The target is a UPF0033 domain-containing protein from a Poribacteria bacterium, and the binder is an antibody Fv.

Target sequence: MSDDAQDGPTTVIDARGLQCPMPLVRASQAAKELSEGEWLKVLATDRGSVPDFRAWIDGRAEYELLSQDEETGDDGRTVYIHHVKRV

Starting Fv: VH: QVQLVQSGGGLVQPGGSLRVSCAASGFTFSDYFMDWVRQAPGKGFEWVGRSYSKAYGYTTEYAASVRGRFTISRHTSEDLLYLELNTVKTEDTAVYFCARASFFPTSDDGYVLTIDIWGQGTMVTVSS VL: DIQMTQSPSSVSASVGDRVIITCRASQGIDSVLAWYQQKPGRAPRLLIYDASNLYSGVPSRFSGRGSGTEFTLTINSLQPEDFATYYCQQSFYKPSTFGGGTKVEIK

Computed backbone of the complex, before any changes:
Amino acid sequence: MSDDAQDGPTTVIDARGLQCPMPLVRASQAAKELSEGEWLKVLATDRGSVPDFRAWIDGRAEYELLSQDEETGDDGRTVYIHHVKRV
Amino acid sequence: QVQLVQSGGGLVQPGGSLRVSCAASGFTFSDYFMDWVRQAPGKGFEWVGRSYSKAYGYTTEYAASVRGRFTISRHTSEDLLYLELNTVKTEDTAVYFCARASFFPTSDDGYVLTIDIWGQGTMVTVSS
Amino acid sequence: DIQMTQSPSSVSASVGDRVIITCRASQGIDSVLAWYQQKPGRAPRLLIYDASNLYSGVPSRFSGRGSGTEFTLTINSLQPEDFATYYCQQSFYKPSTFGGGTKVEIK
Repeated sequence: MSDDAQDGPTTVIDARGLQCPMPLVRASQAAKELSEGEWLKVLATDRGSVPDFRAWIDGRAEYELLSQDEETGDDGRTVYIHHVKRV
Repeated sequence: QVQLVQSGGGLVQPGGSLRVSCAASGFTFSDYFMDWVRQAPGKGFEWVGRSYSKAYGYTTEYAASVRGRFTISRHTSEDLLYLELNTVKTEDTAVYFCARASFFPTSDDGYVLTIDIWGQGTMVTVSS
Repeated sequence: DIQMTQSPSSVSASVGDRVIITCRASQGIDSVLAWYQQKPGRAPRLLIYDASNLYSGVPSRFSGRGSGTEFTLTINSLQPEDFATYYCQQSFYKPSTFGGGTKVEIK
């Protein structure tokens, strides 16, 4: 029996290379289309996206910030990975 | 009134160092992103770097052409923005502008970040 | 980096003329483009943000349009104070980049 919570994201938003606040703007637009239990994976390279996503989720009961991760991309830039769920 | 007043600049030899300063007044300095932008003689503009606002921890970012050589910092109690130019090259010769960047709401419930206030510019000449 | 190409590089015009300046981005930048005016020896001044929004205090003879890769700044009735160089700037991709400028000169 598959666990729907363990499947891949409903939507991946590739916002790498975009300048603050564009990663958040793109993510918030996509989030409007999420149903309960669905989630986004957002890739960004602007470090301003980290506090952007935290502030966006703060006070919004319909979304949960599941995690914010960092990894090194193929071009050597830090990639910030934001996981947002519609609850 | 909102303004940015620059000081410093001048002549520096290749490999040398120089600091340019920018004094902010008429607005809450800590609330804004602050950029440095340069204009080489007879050329267009090149973004140099950014100091994020206090809400973003005052982190900084730099254009690839200056990363590792230039440093942006703030004196937050005096509302001063600094650009330290180190290991300068002749191609760093330009007028250096400090700039305030603001978030503007858009018609689709989004925002854009746009420079709305510029300092008067400070000439830096790198020559033997 | 996103290359911003302005045309023409210069234009000779008379007071009262309509002037159109074009800016092209090497990739789509949505509408995240600003226009600036710069007079010799002076700092630039913001005219238009987000492609078409007039900045506070800018005369209504200035207007902007476009999205994606093609953008225009229009001066509908050129005034003596409008002789200057005009620059576009994209702020969608990092690093933000500028066009090479369009000099508007008296005929």

The site spans the G17–P21 loop, helical residues M22, V25, R26 and Q29, the D46–D52 stretch and R60. Fv residues are marked VH or VL and numbered sequentially along each chain; unmarked residues are the target's. All structures and binding effects here are computed, not measured. Each step is compared with the baseline, the best design so far.

## Step 1: VH Y52G/VL K94S

Swapping in VH Y52G/VL K94S leaves a much weaker predicted binder. Glycine gives up the tyrosine's hydrogen bond to D46. Serine keeps the backbone bond to G17 but loses the lysine's salt bridge, so D46 is deprived of both partners.

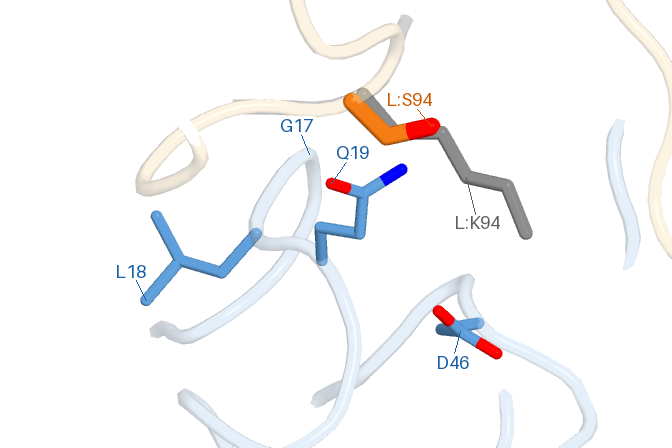
VL K94S beside G17, L18, Q19 and D46, with the old side chain gray, the new one orange and target residues blue. The close-ups each come from a single predicted structure, whose polar contacts are dashed; a bond that most other predictions lack is treated as absent in the text.

## Step 2: VH L113V/VL S91Y

Predicted binding by VH L113V/VL S91Y falls far behind the baseline. Valine packs on P21, which leucine only grazed, and tyrosine adds bulk near Q19 with little contact. VH F103 loses C20 and VL K94 loses its salt bridge, suggesting a disturbed fit around the loop.

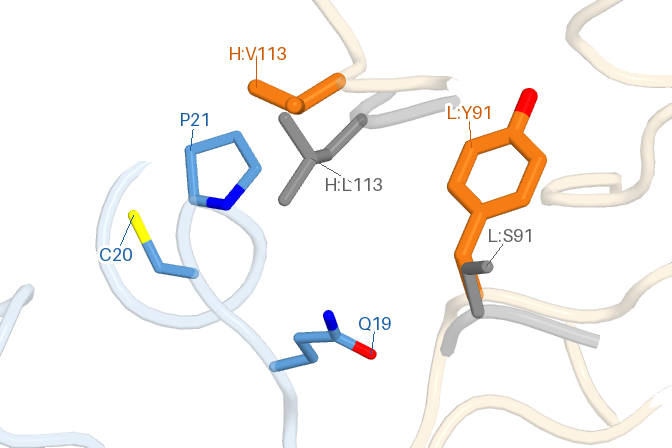
VH L113V/VL S91Y with Q19, C20 and P21.

## Step 3: VH F103L

The VH F103L variant is expected to bind less tightly. Phenylalanine covers both C20 and P21, while leucine holds only P21. The broad ring probably suits this nonpolar patch better.

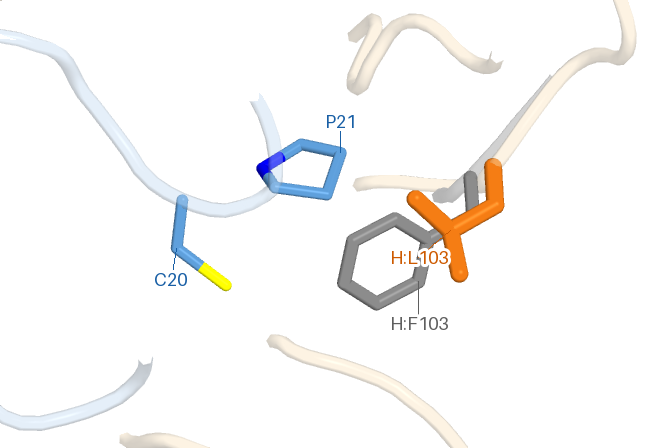
VH F103L with C20 and P21.

## Step 4: VH Y56I/L113Y

With VH Y56I/L113Y, the Fv is predicted to bind far less readily. VH Y56 lay against C20, G48, P51 and D52 and hydrogen-bonded to D52, a bond isoleucine cannot make. The variant has no reliable placement, so its contacts cannot be read.

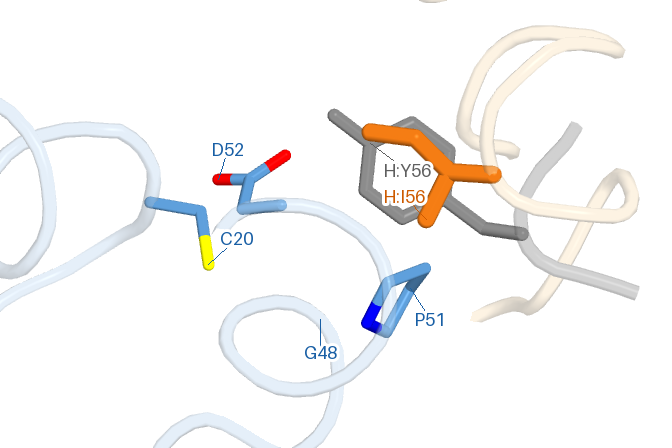
VH Y56I with C20, G48, P51 and D52.

## Step 5: VH Y52R

Modelled with the target, VH Y52R appears to be a weaker binder. Arginine turns the hydrogen bond to D46 into a salt bridge and rests on G48, but VH T59 loses its hydrogen bond to R47. A positive charge so near R47 may offset the new pairing.

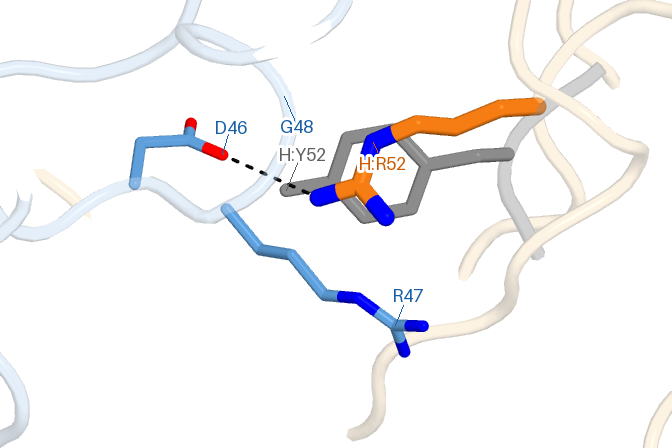
VH Y52R with D46, R47 and G48.

## Step 6: VH Y52S/L113N

Swapping in VH Y52S/L113N weakens predicted binding greatly. Serine is probably too short to reach D46, and asparagine puts a polar group near C20 and P21. No dependable complex emerges to show which matters.

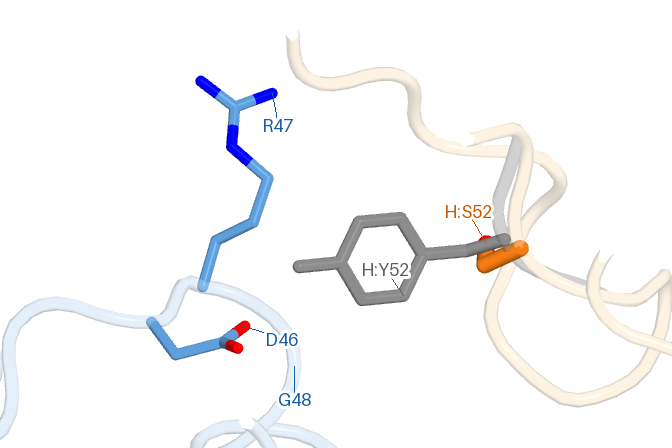
VH Y52S overlaid on the baseline pose, with D46, R47 and G48.

## Step 7: VH Y56V/D109K

Computed binding by VH Y56V/D109K trails the baseline by a wide margin. Valine touches R47 and P51 but gives up C20, G48 and the bond to D52. Lysine reverses the charge that paired with K32 and merely brushes V25. Either loss could contribute.

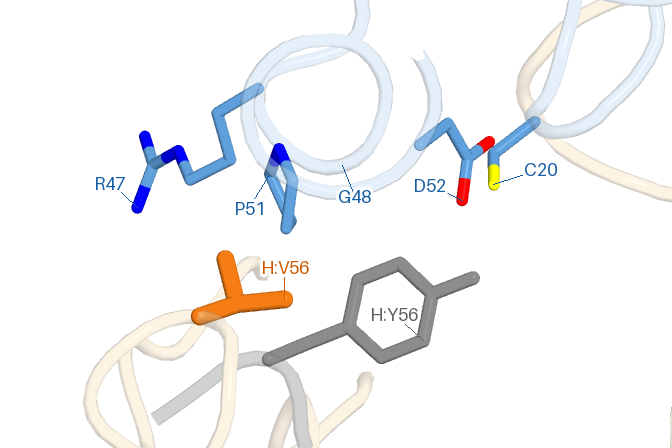
VH Y56V with C20, R47, G48, P51 and D52.

## Step 8: VH F33Y/VL F92Y

The VH F33Y/VL F92Y variant is predicted to bind much less tightly. Each swap adds a hydroxyl. VL Y92 keeps its packing on L18 and M22 and its backbone bond to Q19, whereas VH Y33 leaves C20, as does VH F103. The contacts point toward the VH swap, though it is not isolated.

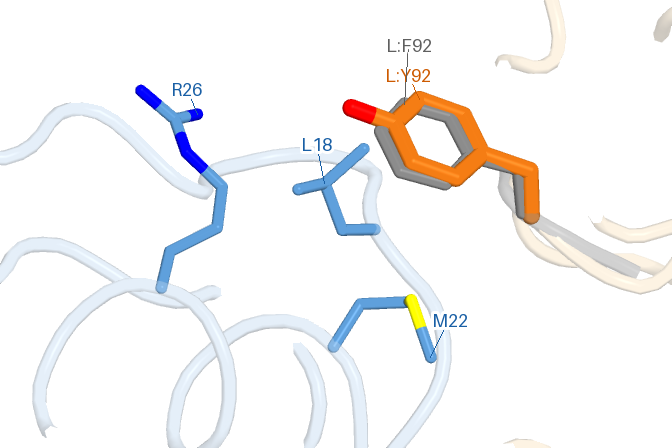
VL F92Y with L18, M22 and R26.

## Step 9: VH G110E/VL S91T

With VH G110E/VL S91T, the Fv is expected to bind more readily, and this becomes the baseline. Where glycine hardly met V25, glutamate is long enough to pack on V25 and Q29 and hydrogen-bond to Q29. VL T91 gains a backbone hydrogen bond with Q19, and VH D109 switches its salt bridge from K32 to R60. The swaps' separate shares are unknown.

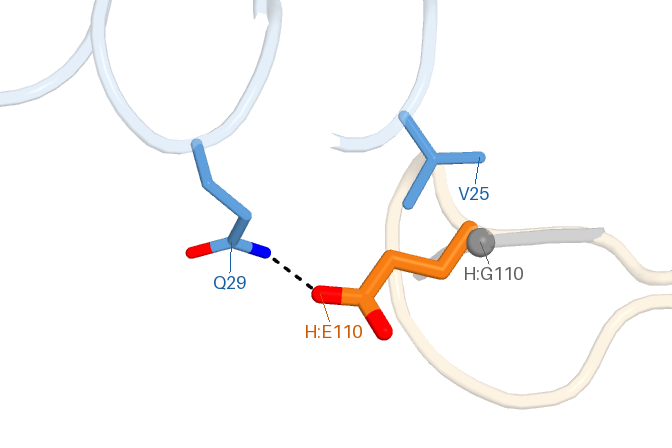
VH G110E with V25 and Q29.

## Step 10: VH Y52R/L113E

In the model, VH Y52R/L113E looks like a far weaker binder, with no settled position on the target. The baseline tyrosine bonds to D46 and now also packs on R47 and G48. Arginine was already unfavorable alone, and a glutamate beside nonpolar C20 and P21 may add to the cost.

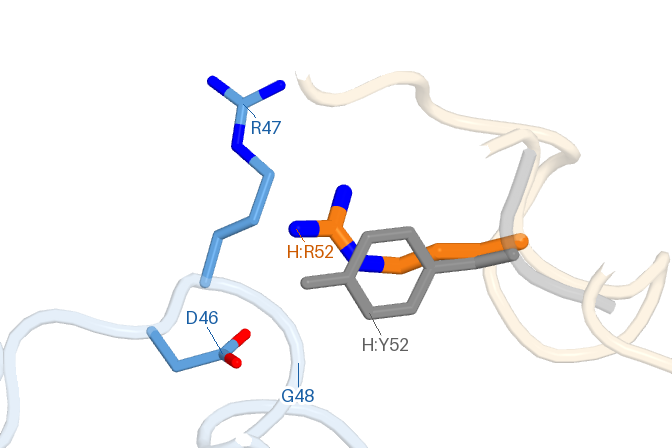
VH Y52R overlaid on the baseline pose, with D46, R47 and G48.

## Step 11: VL Y93L

Swapping in VL Y93L gives a much weaker predicted binder. Tyrosine packed on L18, and with leucine the complex can no longer be placed reliably. Hydrophobicity alone seems insufficient; a flat ring may be needed here.

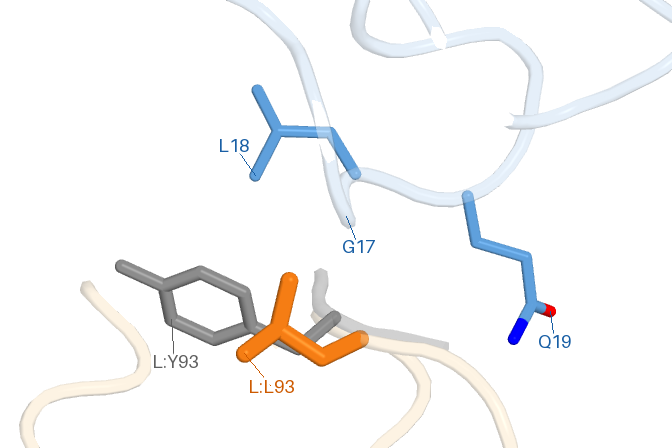
VL Y93L with G17, L18 and Q19.

## Step 12: VH D109L/VL D30N

Predicted binding by VH D109L/VL D30N drops below the baseline. The aspartates formed salt bridges, VH D109 with R60 and VL D30 with R26, and neither neutral replacement finds a lasting contact. These arginines appear to favor acidic partners.

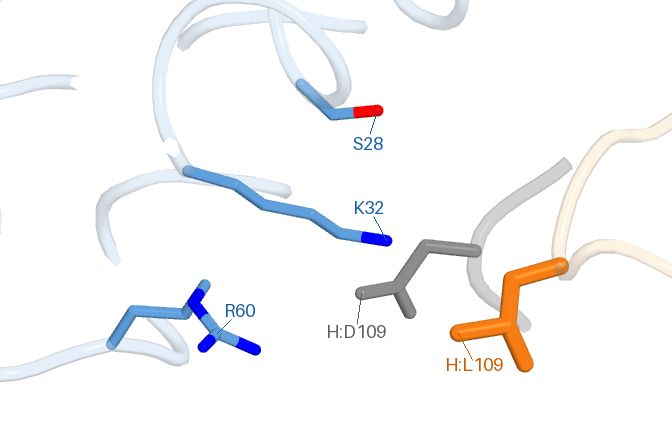
VH D109L with S28, K32 and R60.

## Step 13: VH F33Y/VL K94Q

The VH F33Y/VL K94Q variant is computed to bind far less tightly. As in step 8, both VH Y33 and VH F103 come away from C20. Glutamine retains G17 and Q19 but lets go of D46, and contacts with R47 also fall away.

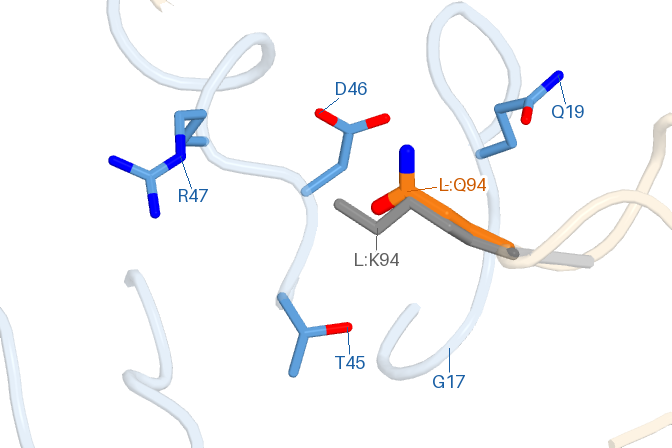
VL K94Q with G17, Q19, T45, D46 and R47.

## Step 14: VH Y52P/VL Y93F

With VH Y52P/VL Y93F, the Fv is predicted to bind about as before, and the baseline stays. Phenylalanine still packs on L18, consistent with the ring mattering more than the hydroxyl. Proline abandons D46, R47 and G48, and VH T59 and VH E61 lose their hold on R47. The contacts do not explain why this costs so little.

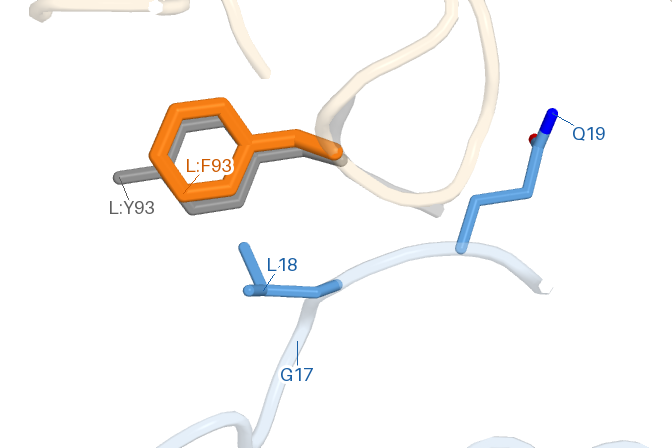
VL Y93F with G17, L18 and Q19.

## Step 15: VH Y111A

Modelled in complex, VH Y111A appears to be a stronger binder and is carried forward. Both residues only skim P21, M22 and V25, but VL V32 regains its packing on M22. Removing a bulky, little-used ring may let the surfaces settle together, although that contact also returned in steps 12 and 14 without a gain.

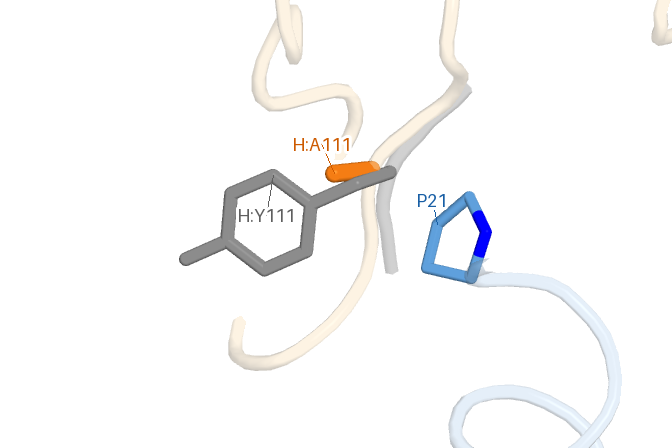
VH Y111A with P21.

## Step 16: VL T91S/K94N

Swapping in VL T91S/K94N strengthens predicted binding, and both swaps are kept. Serine restores the starting residue and gives up threonine's bond with Q19. Asparagine keeps the backbone bond to G17 and trades the salt bridge for hydrogen bonds to Q19 and D46. Its short amide seems well placed to link them, though its effect is not isolated.

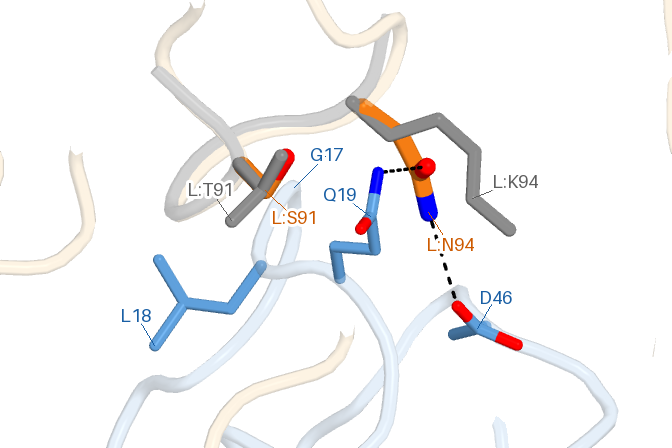
VL T91S/K94N with G17, L18, Q19 and D46.

## Step 17: VH L113F/VL N94D

Expected binding by VH L113F/VL N94D falls far short of the baseline, and no trustworthy arrangement is found. Aspartate replaces a hydrogen-bond donor with a negative charge facing D46, which probably repels it. Phenylalanine may also crowd the Q19–P21 stretch that leucine touched lightly.

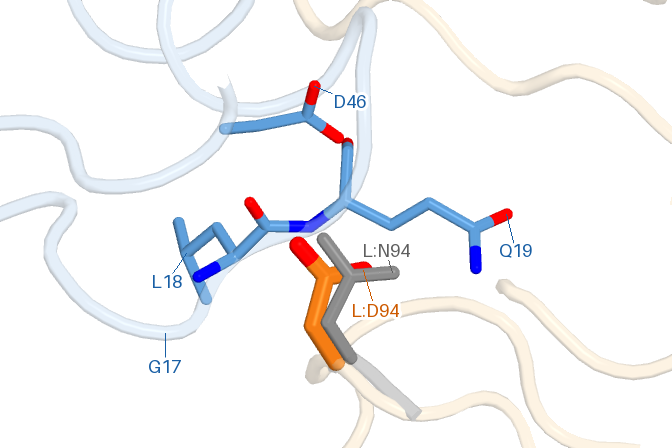
VL N94D overlaid on the baseline pose, with G17, L18, Q19 and D46.

## What the predictions favor

The best design is that of step 16. It differs from the start by VH G110E/Y111A and VL K94N, has a confidently modelled interface, and is predicted to bind far better.

Final Fv: VH: QVQLVQSGGGLVQPGGSLRVSCAASGFTFSDYFMDWVRQAPGKGFEWVGRSYSKAYGYTTEYAASVRGRFTISRHTSEDLLYLELNTVKTEDTAVYFCARASFFPTSDDEAVLTIDIWGQGTMVTVSS VL: DIQMTQSPSSVSASVGDRVIITCRASQGIDSVLAWYQQKPGRAPRLLIYDASNLYSGVPSRFSGRGSGTEFTLTINSLQPEDFATYYCQQSFYNPSTFGGGTKVEIK

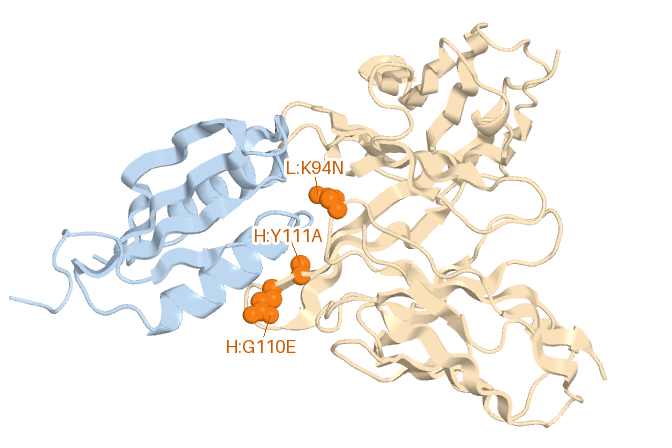
The whole final complex, with the target pale blue, the Fv pale orange and side chains that differ from the start as orange spheres.

The predictions favor aromatic cover over the target's nonpolar loop: VH F33 and VH F103 on C20, VL F92 on L18 and M22, and tyrosine or phenylalanine at VL 93 on L18. VH Y56 extends that cover to P51 and bonds to D52, while VL 92 and VL 94 pair with the loop's backbone.

Around this core, they favor acids at VH 109 for R60 and VH 110 for Q29, a small residue at VH 111, and asparagine at VL 94 donating to D46. Tyrosine suits VH 52, although proline is tolerated alongside VL Y93F.

The clearest things to avoid are leucine at VH 103 or VL 93 and arginine at VH 52. On evidence from paired swaps only, the predictions also disfavor tyrosine at VH 33, aliphatic residues at VH 56, an acid at VL 94, loss of the acid at VH 109, and every tested replacement of VH L113.